Side-chain swaps in a minibinder against a fungal RNase H domain protein

The target is an RNase H type-1 domain-containing protein from the fungal family Botryosphaeriaceae. The sequence used here may represent one domain of it.

Target sequence: MDNDASIEFAQAAQPASVMTVYADGSYNEGKPGEARKLGWAAVWKDLVAPMPEHWAHDEGSVVVEGARSGRTHHSLIREAELRGLKTGLNNVLMWRPDAVDTVFVLTDSFAALTLVKSWVEGAAAGPDEPILVQMKYLAGRLHEQGVAVTLRWLKSRSRVDGHDVADVWARMASGAGPEMSHDYYARHYEVRLLVQQQANWEKKKNEALDGKFPANWIFLSFSQ

The site is a largely helical surface that mixes charged, polar and nonpolar side chains, with additional residues supplied by strands and loops. The binder is a helical miniprotein of 93 residues.

Starting binder sequence: MASVFLNYQDALAYVLVAAGFTPEEIYPYLDYFFKKVKKPARNIEEFVELSHSVIDEIIDDAADRQSERTGRDREELKEEMEELRDEALAEYR

Predicted complex (target, then binder):
Amino acid sequence: MDNDASIEFAQAAQPASVMTVYADGSYNEGKPGEARKLGWAAVWKDLVAPMPEHWAHDEGSVVVEGARSGRTHHSLIREAELRGLKTGLNNVLMWRPDAVDTVFVLTDSFAALTLVKSWVEGAAAGPDEPILVQMKYLAGRLHEQGVAVTLRWLKSRSRVDGHDVADVWARMASGAGPEMSHDYYARHYEVRLLVQQQANWEKKKNEALDGKFPANWIFLSFSQ
Amino acid sequence: MASVFLNYQDALAYVLVAAGFTPEEIYPYLDYFFKKVKKPARNIEEFVELSHSVIDEIIDDAADRQSERTGRDREELKEEMEELRDEALAEYR
Repeated sequence: MDNDASIEFAQAAQPASVMTVYADGSYNEGKPGEARKLGWAAVWKDLVAPMPEHWAHDEGSVVVEGARSGRTHHSLIREAELRGLKTGLNNVLMWRPDAVDTVFVLTDSFAALTLVKSWVEGAAAGPDEPILVQMKYLAGRLHEQGVAVTLRWLKSRSRVDGHDVADVWARMASGAGPEMSHDYYARHYEVRLLVQQQANWEKKKNEALDGKFPANWIFLSFSQ
Repeated sequence: MASVFLNYQDALAYVLVAAGFTPEEIYPYLDYFFKKVKKPARNIEEFVELSHSVIDEIIDDAADRQSERTGRDREELKEEMEELRDEALAEYR
């Protein structure tokens, strides 16, 4: 499979009624004397005017200080992952084309998905509750529009998909990646992405076209 | 642009959770905020002004509801929520 075929595969693998968003979070401990930061990102393909090599994205960051300074690394990383999921849901609500009635938001964070599932089932969320309340609102708004939203876990070693792009943007947002984010993406990531897309073309096509998903899918559903 | 919007939405959610509202009670407040400030980021200064204004409206209504529910002084509750708002927004400086 050549480079042109891998680009065409990426475009053909997504039906017009489905929008897939990849979310990731990053925790940057910083060098000695530097502030610790959380970073997060969500990325997706523009379904109206798709550009094969371009990912739409949104990102954010926060400095680890105040109430966050006493939290464990595990808890901070989970917060970053949740903020990636929230960012994804928000951008779906803002930018989803009218034809899309099915949304997948993918994360490699089992801990974030477990917290969401537990909270939906009635467990206390602790310091992450404001994030979860916002996610519930966003999912509820999408549900009112007739949009099915699924949060899904994916293996963190998916090198040719949106997860790797989300990882790069999340790391840059936290300051863990190169400061020249656009140049870093163009030089190091796009070349690797194209090579890996060729190697993973048939797997990704089968998953998208088969219409079946792994048993680890989690449905996000809220009563109105 | 989008991250600035999320900062204000996050601050609002933080205030309402800290004030003891349930997710069901918070939903209409978040809906009001989203609809009133849901413009694509055209002008950061206008977005910031709208966000502050709408959050102040929500705090005013939320303080009334908490006062009615708890019997506490409305102005005291409002000041507490305003302090929480300022604390949350300071994280995004």

All structures and effects on binding described here are computed, and none has been tested by experiment. Each candidate is made from, and compared with, the parent sequence, meaning the best design up to that point. Swaps always refer to binder residues.

1. Phe34Tyr adds a hydroxyl to a ring on the binder's second helix that rests against target Leu93, Met94 and Tyr137. Our model suggests that the swap severely hinders recognition of the target, and it is dropped. No reliable bound arrangement emerges, so there are no new contacts to explain why so small an addition costs so much in this sequence.

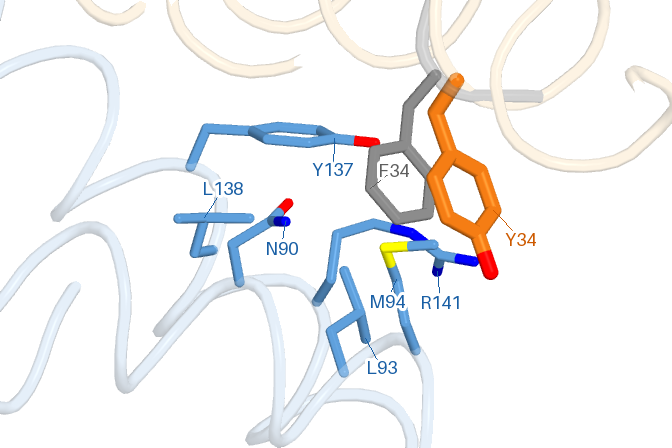
Phe34Tyr near target Asn90, Leu93, Met94 and Tyr137, with the old side chain in gray, the new one in orange and target residues in blue. Each close-up shows one of several predicted models, with close polar atoms joined by dashes; the description keeps to bonds found in a majority of the models.

2. Asp10Gln changes a first-helix residue that forms salt bridges with target Arg83 and Lys86 and hydrogen bonds with target Gln134. The predicted effect on binding is strongly unfavorable, and the parent sequence stays. The candidate cannot be placed on the target with confidence. Glutamine can still form hydrogen bonds, but it is longer and neutral, and probably cannot replace a carboxylate between two positive side chains.

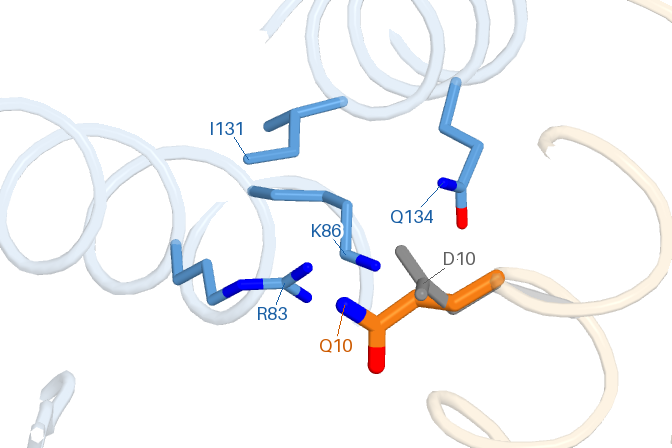
Asp10Gln with target Arg83, Lys86 and Gln134.

3. Tyr27Asp replaces a second-helix ring that lies on target Tyr137 and hydrogen bonds to target Glu144 and the backbone of Arg141. The variant is predicted to engage the target far less strongly than the parent sequence and is discarded. It has no dependable pose. Aspartate offers little nonpolar surface to the target's tyrosine and may bring a negative charge unfavorably close to its Glu144.

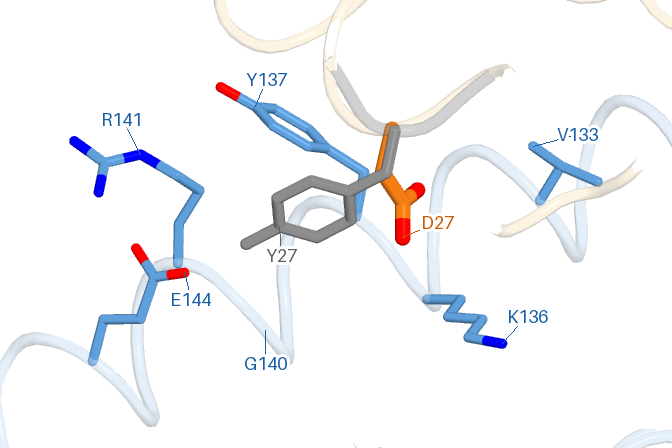
Tyr27Asp with target Lys136, Tyr137, Arg141 and Glu144.

4. Leu30Ile + Phe34Arg alters neighboring turns of the second helix, where the leucine touches target Gln134 and Tyr137 and the phenylalanine touches target Leu93, Met94 and Tyr137. Computed binding is essentially unaltered, and neither swap is kept. Both new residues contact target Tyr137, and Arg34 hydrogen bonds to target Asn90. Binder Tyr27 gives up its hydrogen bonds and leans on target Lys136. Gains and losses may roughly cancel, though the two swaps cannot be judged separately.

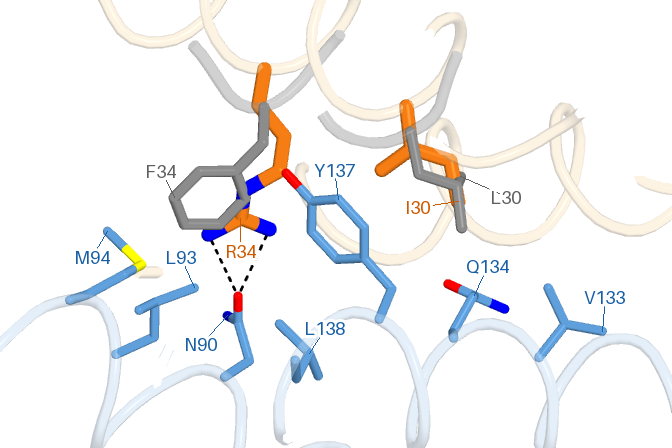
Leu30Ile + Phe34Arg among target Asn90, Leu93, Met94, Gln134 and Tyr137.

5. Asp10Gly + Asp31Phe removes two carboxylates. The first pairs with target Arg83 and Lys86 and bonds to Gln134; the second, on the second helix, pairs with target Arg141 and both touches and hydrogen bonds to Tyr137. The model suggests that recognition suffers greatly, and the pair is set aside. No credible complex results. Losing the charge at position 10 could be enough, given candidate 2, so the effect of Phe31 remains unknown.

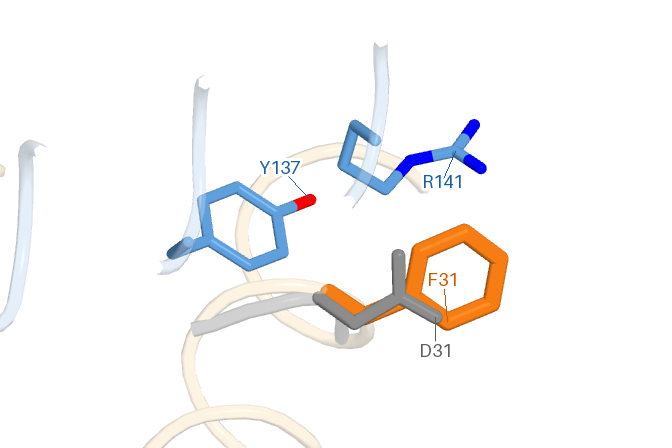
Asp31Phe beside target Tyr137 and Arg141.

6. Ile26Pro replaces a second-helix side chain that sits against target Val133. For binding, the prediction is highly unfavorable, and isoleucine stays. The model finds no convincing placement. Proline lacks the amide hydrogen needed for helical hydrogen bonding, so it may distort the helix as well as shrink the nonpolar contact.

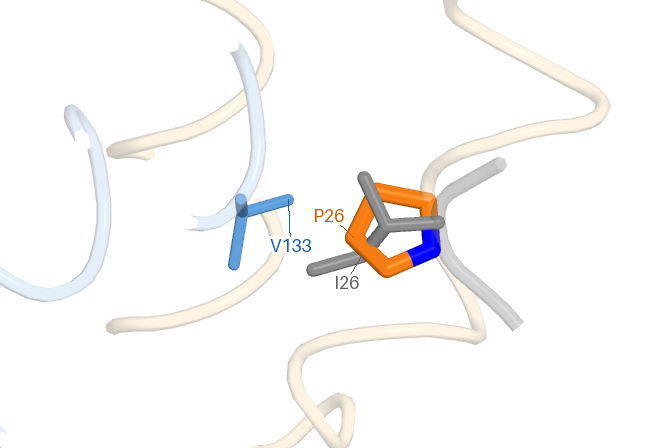
Ile26Pro opposite target Val133.

7. Pro23Tyr changes a residue near the start of the second helix that nestles against target Trp119 and Val133. This variant is expected to engage the target much more weakly than the parent sequence and is not retained. Its bound position is uncertain. Proline often suits the first turn of a helix, and the much larger tyrosine may not fit the space that its compact ring fills.

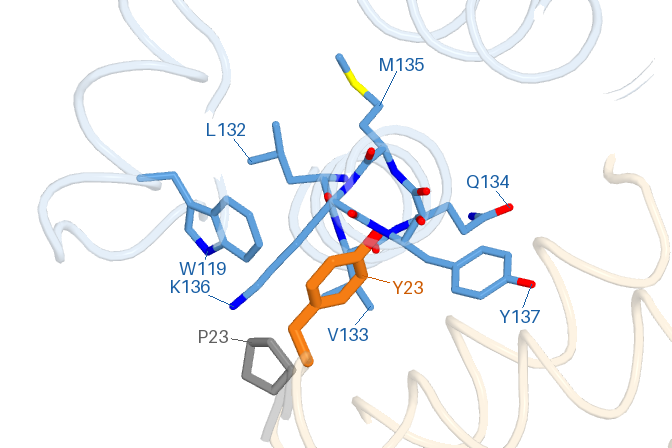
Pro23Tyr near target Trp119, Val133 and Lys136.

8. Gln9Met exchanges a first-helix amide, hydrogen bonded to target Gln134, for a nonpolar chain of similar length. The calculation gives tighter binding, and this candidate becomes the parent sequence. Met9 lies against target Gln134, Tyr137 and Leu138. The binder shifts, and its Tyr27 loses the bond to the backbone of target Arg141. Covering this partly nonpolar patch appears to be worth more than the hydrogen bonds surrendered.

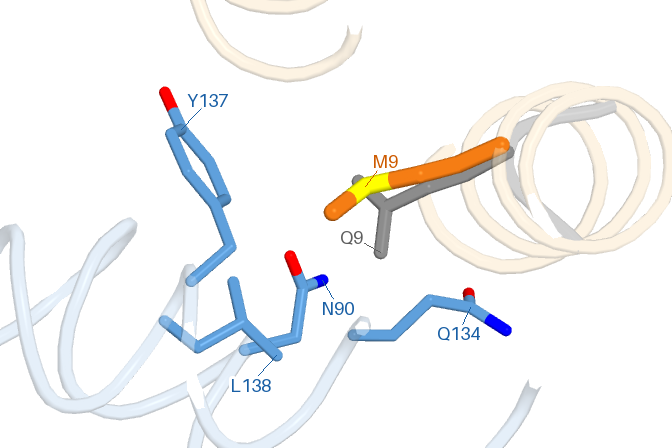
Gln9Met with target Asn90, Gln134, Tyr137 and Leu138.

9. Gln66Arg puts a positive charge on the third helix, at a position with no persistent target contact. Our model suggests that recognition is little affected, and the swap is not carried forward. Arginine finds no lasting partner either, which probably accounts for the result, although the pose moves and binder Ile26 parts from target Val133.

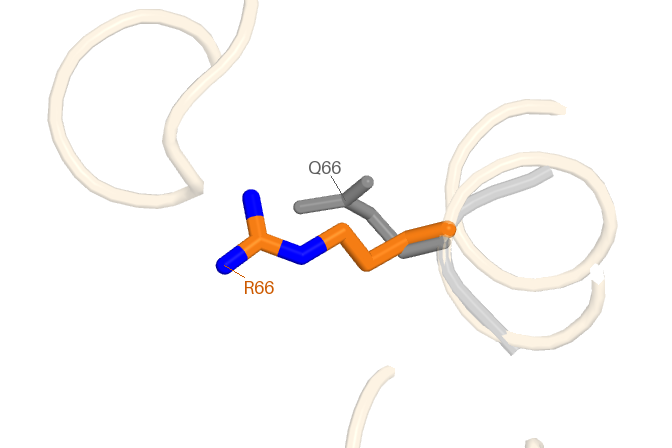
Gln66Arg, with no target residue near enough to be drawn.

10. Asp10Gln is now made in the sequence carrying Met9, where the aspartate still pairs with target Arg83 and Lys86 and bonds to Gln134. The computed effect is sharply unfavorable, and Asp10 remains. Once more there is no trustworthy pose. The extra packing next door apparently cannot make up for the missing salt bridges.

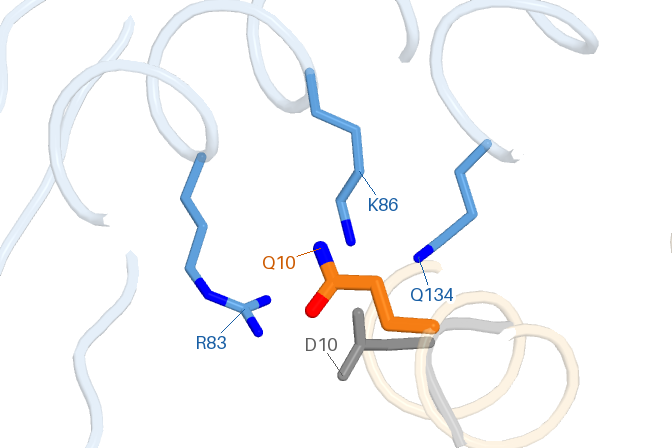
Asp10Gln facing target Arg83, Lys86 and Gln134.

11. Glu24Trp replaces a second-helix residue that forms a salt bridge with target Lys136. The variant is predicted to hold the target far less strongly than the parent sequence and is dropped. It yields no well-defined complex. The lost charge pair, the bulk of the indole ring, or both could be responsible.

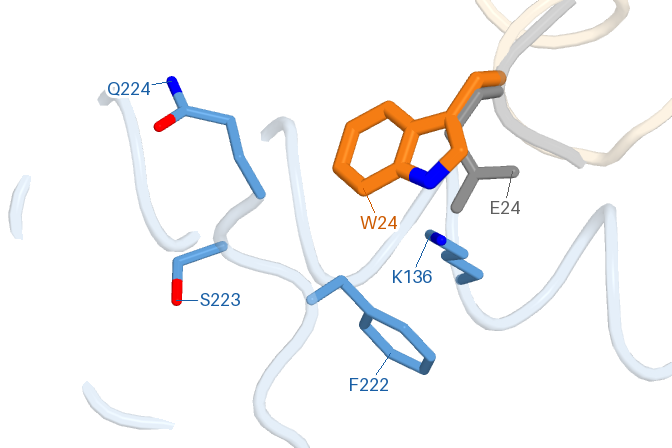
Glu24Trp near target Lys136, Phe222, Ser223 and Gln224.

12. Tyr27Leu changes a ring that, in the present parent sequence, contacts target Tyr137 and hydrogen bonds to target Glu144. Computed binding is tighter, and the swap joins Met9 in the new parent sequence. The binder repositions, with Leu27 against target Lys136 and Tyr137. Taken with the aspartate of candidate 3, this suggests that the position needs nonpolar surface more than a hydrogen bond. The hydrocarbon stretch of a lysine can serve as a packing partner despite its charged tip.

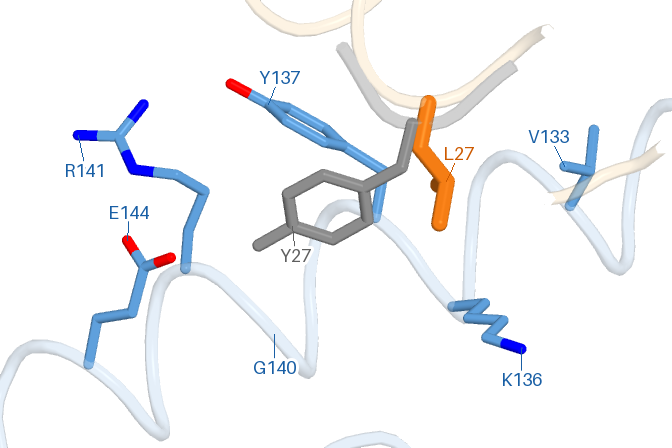
Tyr27Leu with target Lys136, Tyr137 and Glu144.

13. Ala2Gly removes a methyl group at the start of the first helix, which in this pose touches target Tyr189. The model suggests no appreciable change in recognition, so alanine stays. Gly2 only grazes target Asp58. The small contact at the binder's tip seems to contribute little.

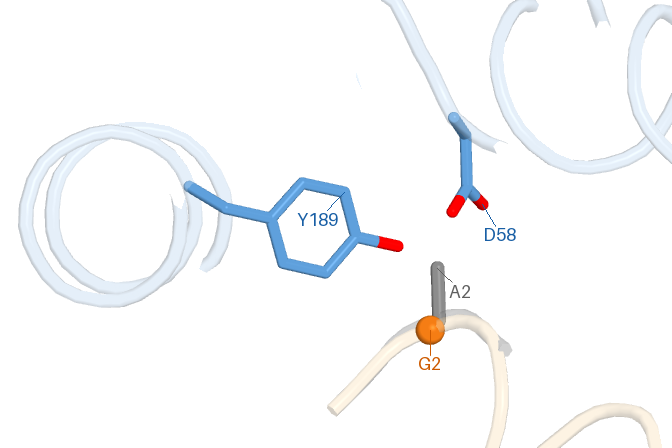
Ala2Gly with target Asp58 and Tyr189.

14. Ala13Val + Glu91Asp enlarges a first-helix residue lying against target Pro130 and Gln134 and shortens a fourth-helix residue paired with target Arg68. The predicted effect on binding is very unfavorable, and neither swap is adopted. Val13 adds a contact with target Val133. Asp91 keeps the salt bridge, touches target Val62 and bonds backbone to backbone with Val63, but sits near the like charge of target Glu65. As the pose shifts, binder Asp10 loses its backbone hydrogen bond to target Gln134, and binder Val17 leaves target Glu129. Crowding at position 13 and repulsion at 91 are both plausible causes.

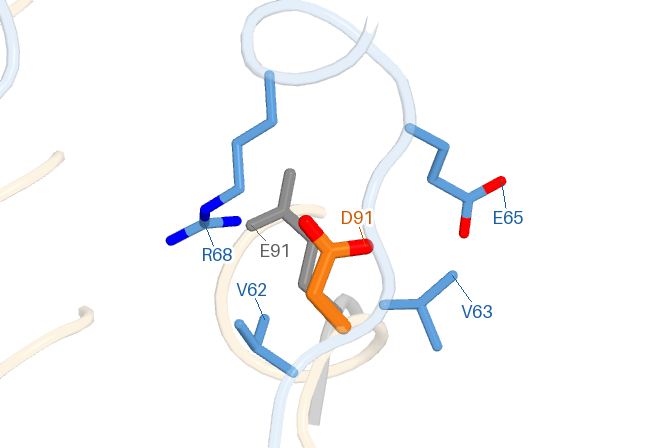
Glu91Asp with target Val62, Val63, Glu65 and Arg68.

15. Phe34Tyr + Glu91Leu changes the ring now touching target Leu93, Tyr137 and Arg141, together with the glutamate paired with target Arg68. The variant is predicted to engage the target more strongly than the parent sequence, and both swaps are carried forward. Tyr34 hydrogen bonds to target Asn90 and packs among Leu93, Tyr137 and Leu138. Leu91 rests on target Val63 and forms a backbone hydrogen bond with it. Nearby, binder Arg93 gains contact with the same valine, a backbone hydrogen bond to target Lys37 and a salt bridge to target Glu65. Phe34Tyr alone fared badly in candidate 1, so its effect seems to depend on context: Leu91, or the earlier Met9 and Leu27, may allow the hydroxyl to be accommodated. Neither swap can be credited alone.

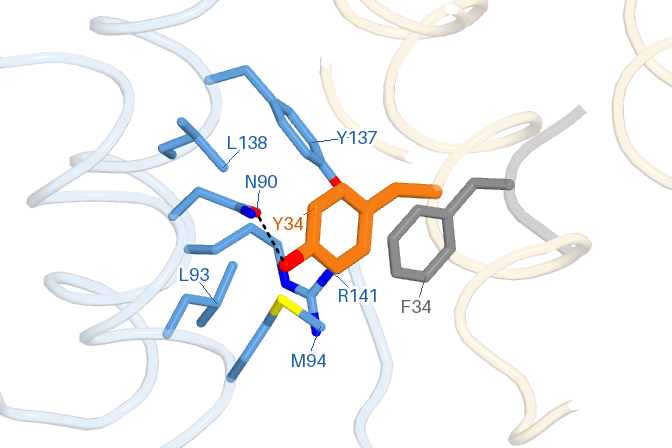
Phe34Tyr among target Asn90, Leu93, Tyr137 and Leu138.

16. Pro40Gly loosens a binder loop at a residue that makes no regular contact with the target. The calculation leaves binding about the same, and proline is retained. Glycine also stays clear of the target, while binder Lys35 comes near the like charge of target Arg141. The added flexibility appears to matter little here.

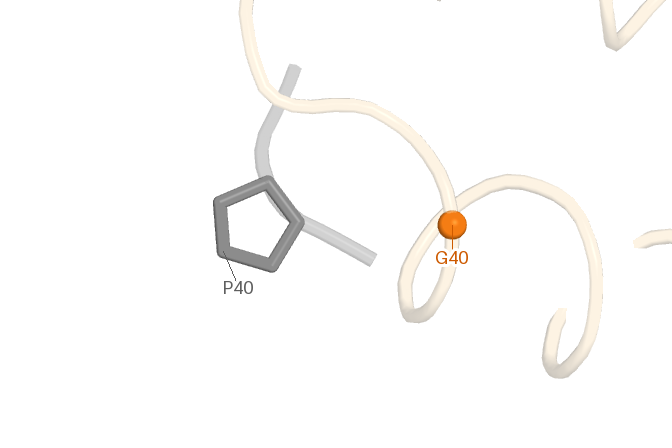
Pro40Gly, with no target residue within drawing range.

17. Tyr14Gln + Lys38Met replaces a first-helix ring that only brushes target Pro130 and a second-helix lysine close to the positive charge of target Arg141. Our model suggests that the pair enhances recognition, and it becomes the parent sequence. In a shifted pose, Gln14 settles against target Pro130, Met38 meets target Met94, and binder Asp10 adds packing on target Gln134. Relief of repulsion and closer packing may both help, but their shares are unresolved.

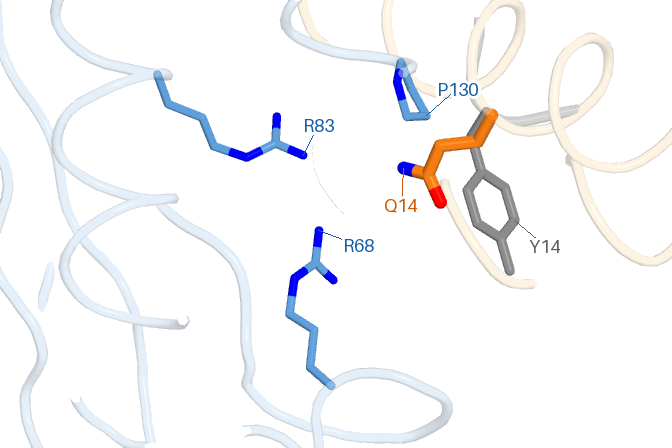
Tyr14Gln with target Arg68, Arg83 and Pro130.

The best design overall carries Gln9Met + Tyr14Gln + Tyr27Leu + Phe34Tyr + Lys38Met + Glu91Leu. It is predicted to bind far better than the starting design, and its interface is modeled with confidence.

Final binder sequence: MASVFLNYMDALAQVLVAAGFTPEEILPYLDYFYKKVMKPARNIEEFVELSHSVIDEIIDDAADRQSERTGRDREELKEEMEELRDEALALYR

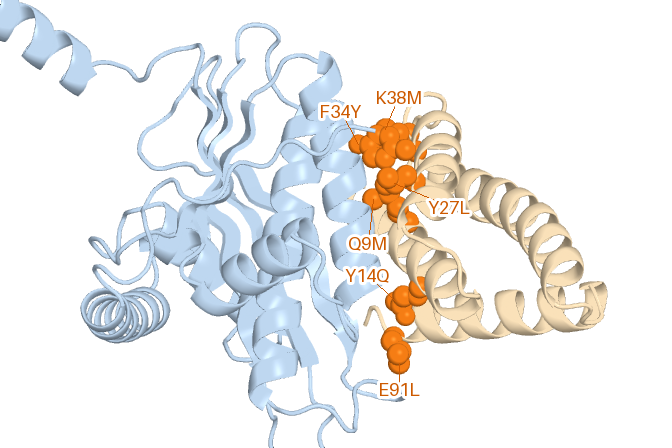
The whole final complex, with the target in pale blue, the binder in pale orange and side chains that differ from the start as orange spheres.

The predictions favor a binder that combines a charged anchor with nonpolar packing along the target's helices. The anchor is binder Asp10, paired with target Arg83 and Lys86 and hydrogen bonded to Gln134. Around it, binder Met9, Leu27 and Leu30 cover the target surface formed by Val133, Gln134, Lys136, Tyr137 and Leu138, while compact Pro23 and Ile26 meet target Val133. At positions 9 and 27, a nonpolar side chain is preferred to the original hydrogen-bonding one.

Other preferences come only from paired swaps. They are Tyr34 reaching target Asn90 together with Leu91 on target Val63, and Gln14 on target Pro130 together with Met38 on target Met94. The binder's tail adds backbone hydrogen bonds to the target's strands and a salt bridge from its Arg93 to target Glu65.

The predictions argue against neutralizing binder Asp10, or introducing aspartate at 27, proline at 26, tyrosine at 23, tryptophan at 24, or Val13 together with Asp91. The swaps tried at peripheral positions 2, 40 and 66 offer little, and tyrosine at 34 is favored only in a suitable surrounding sequence.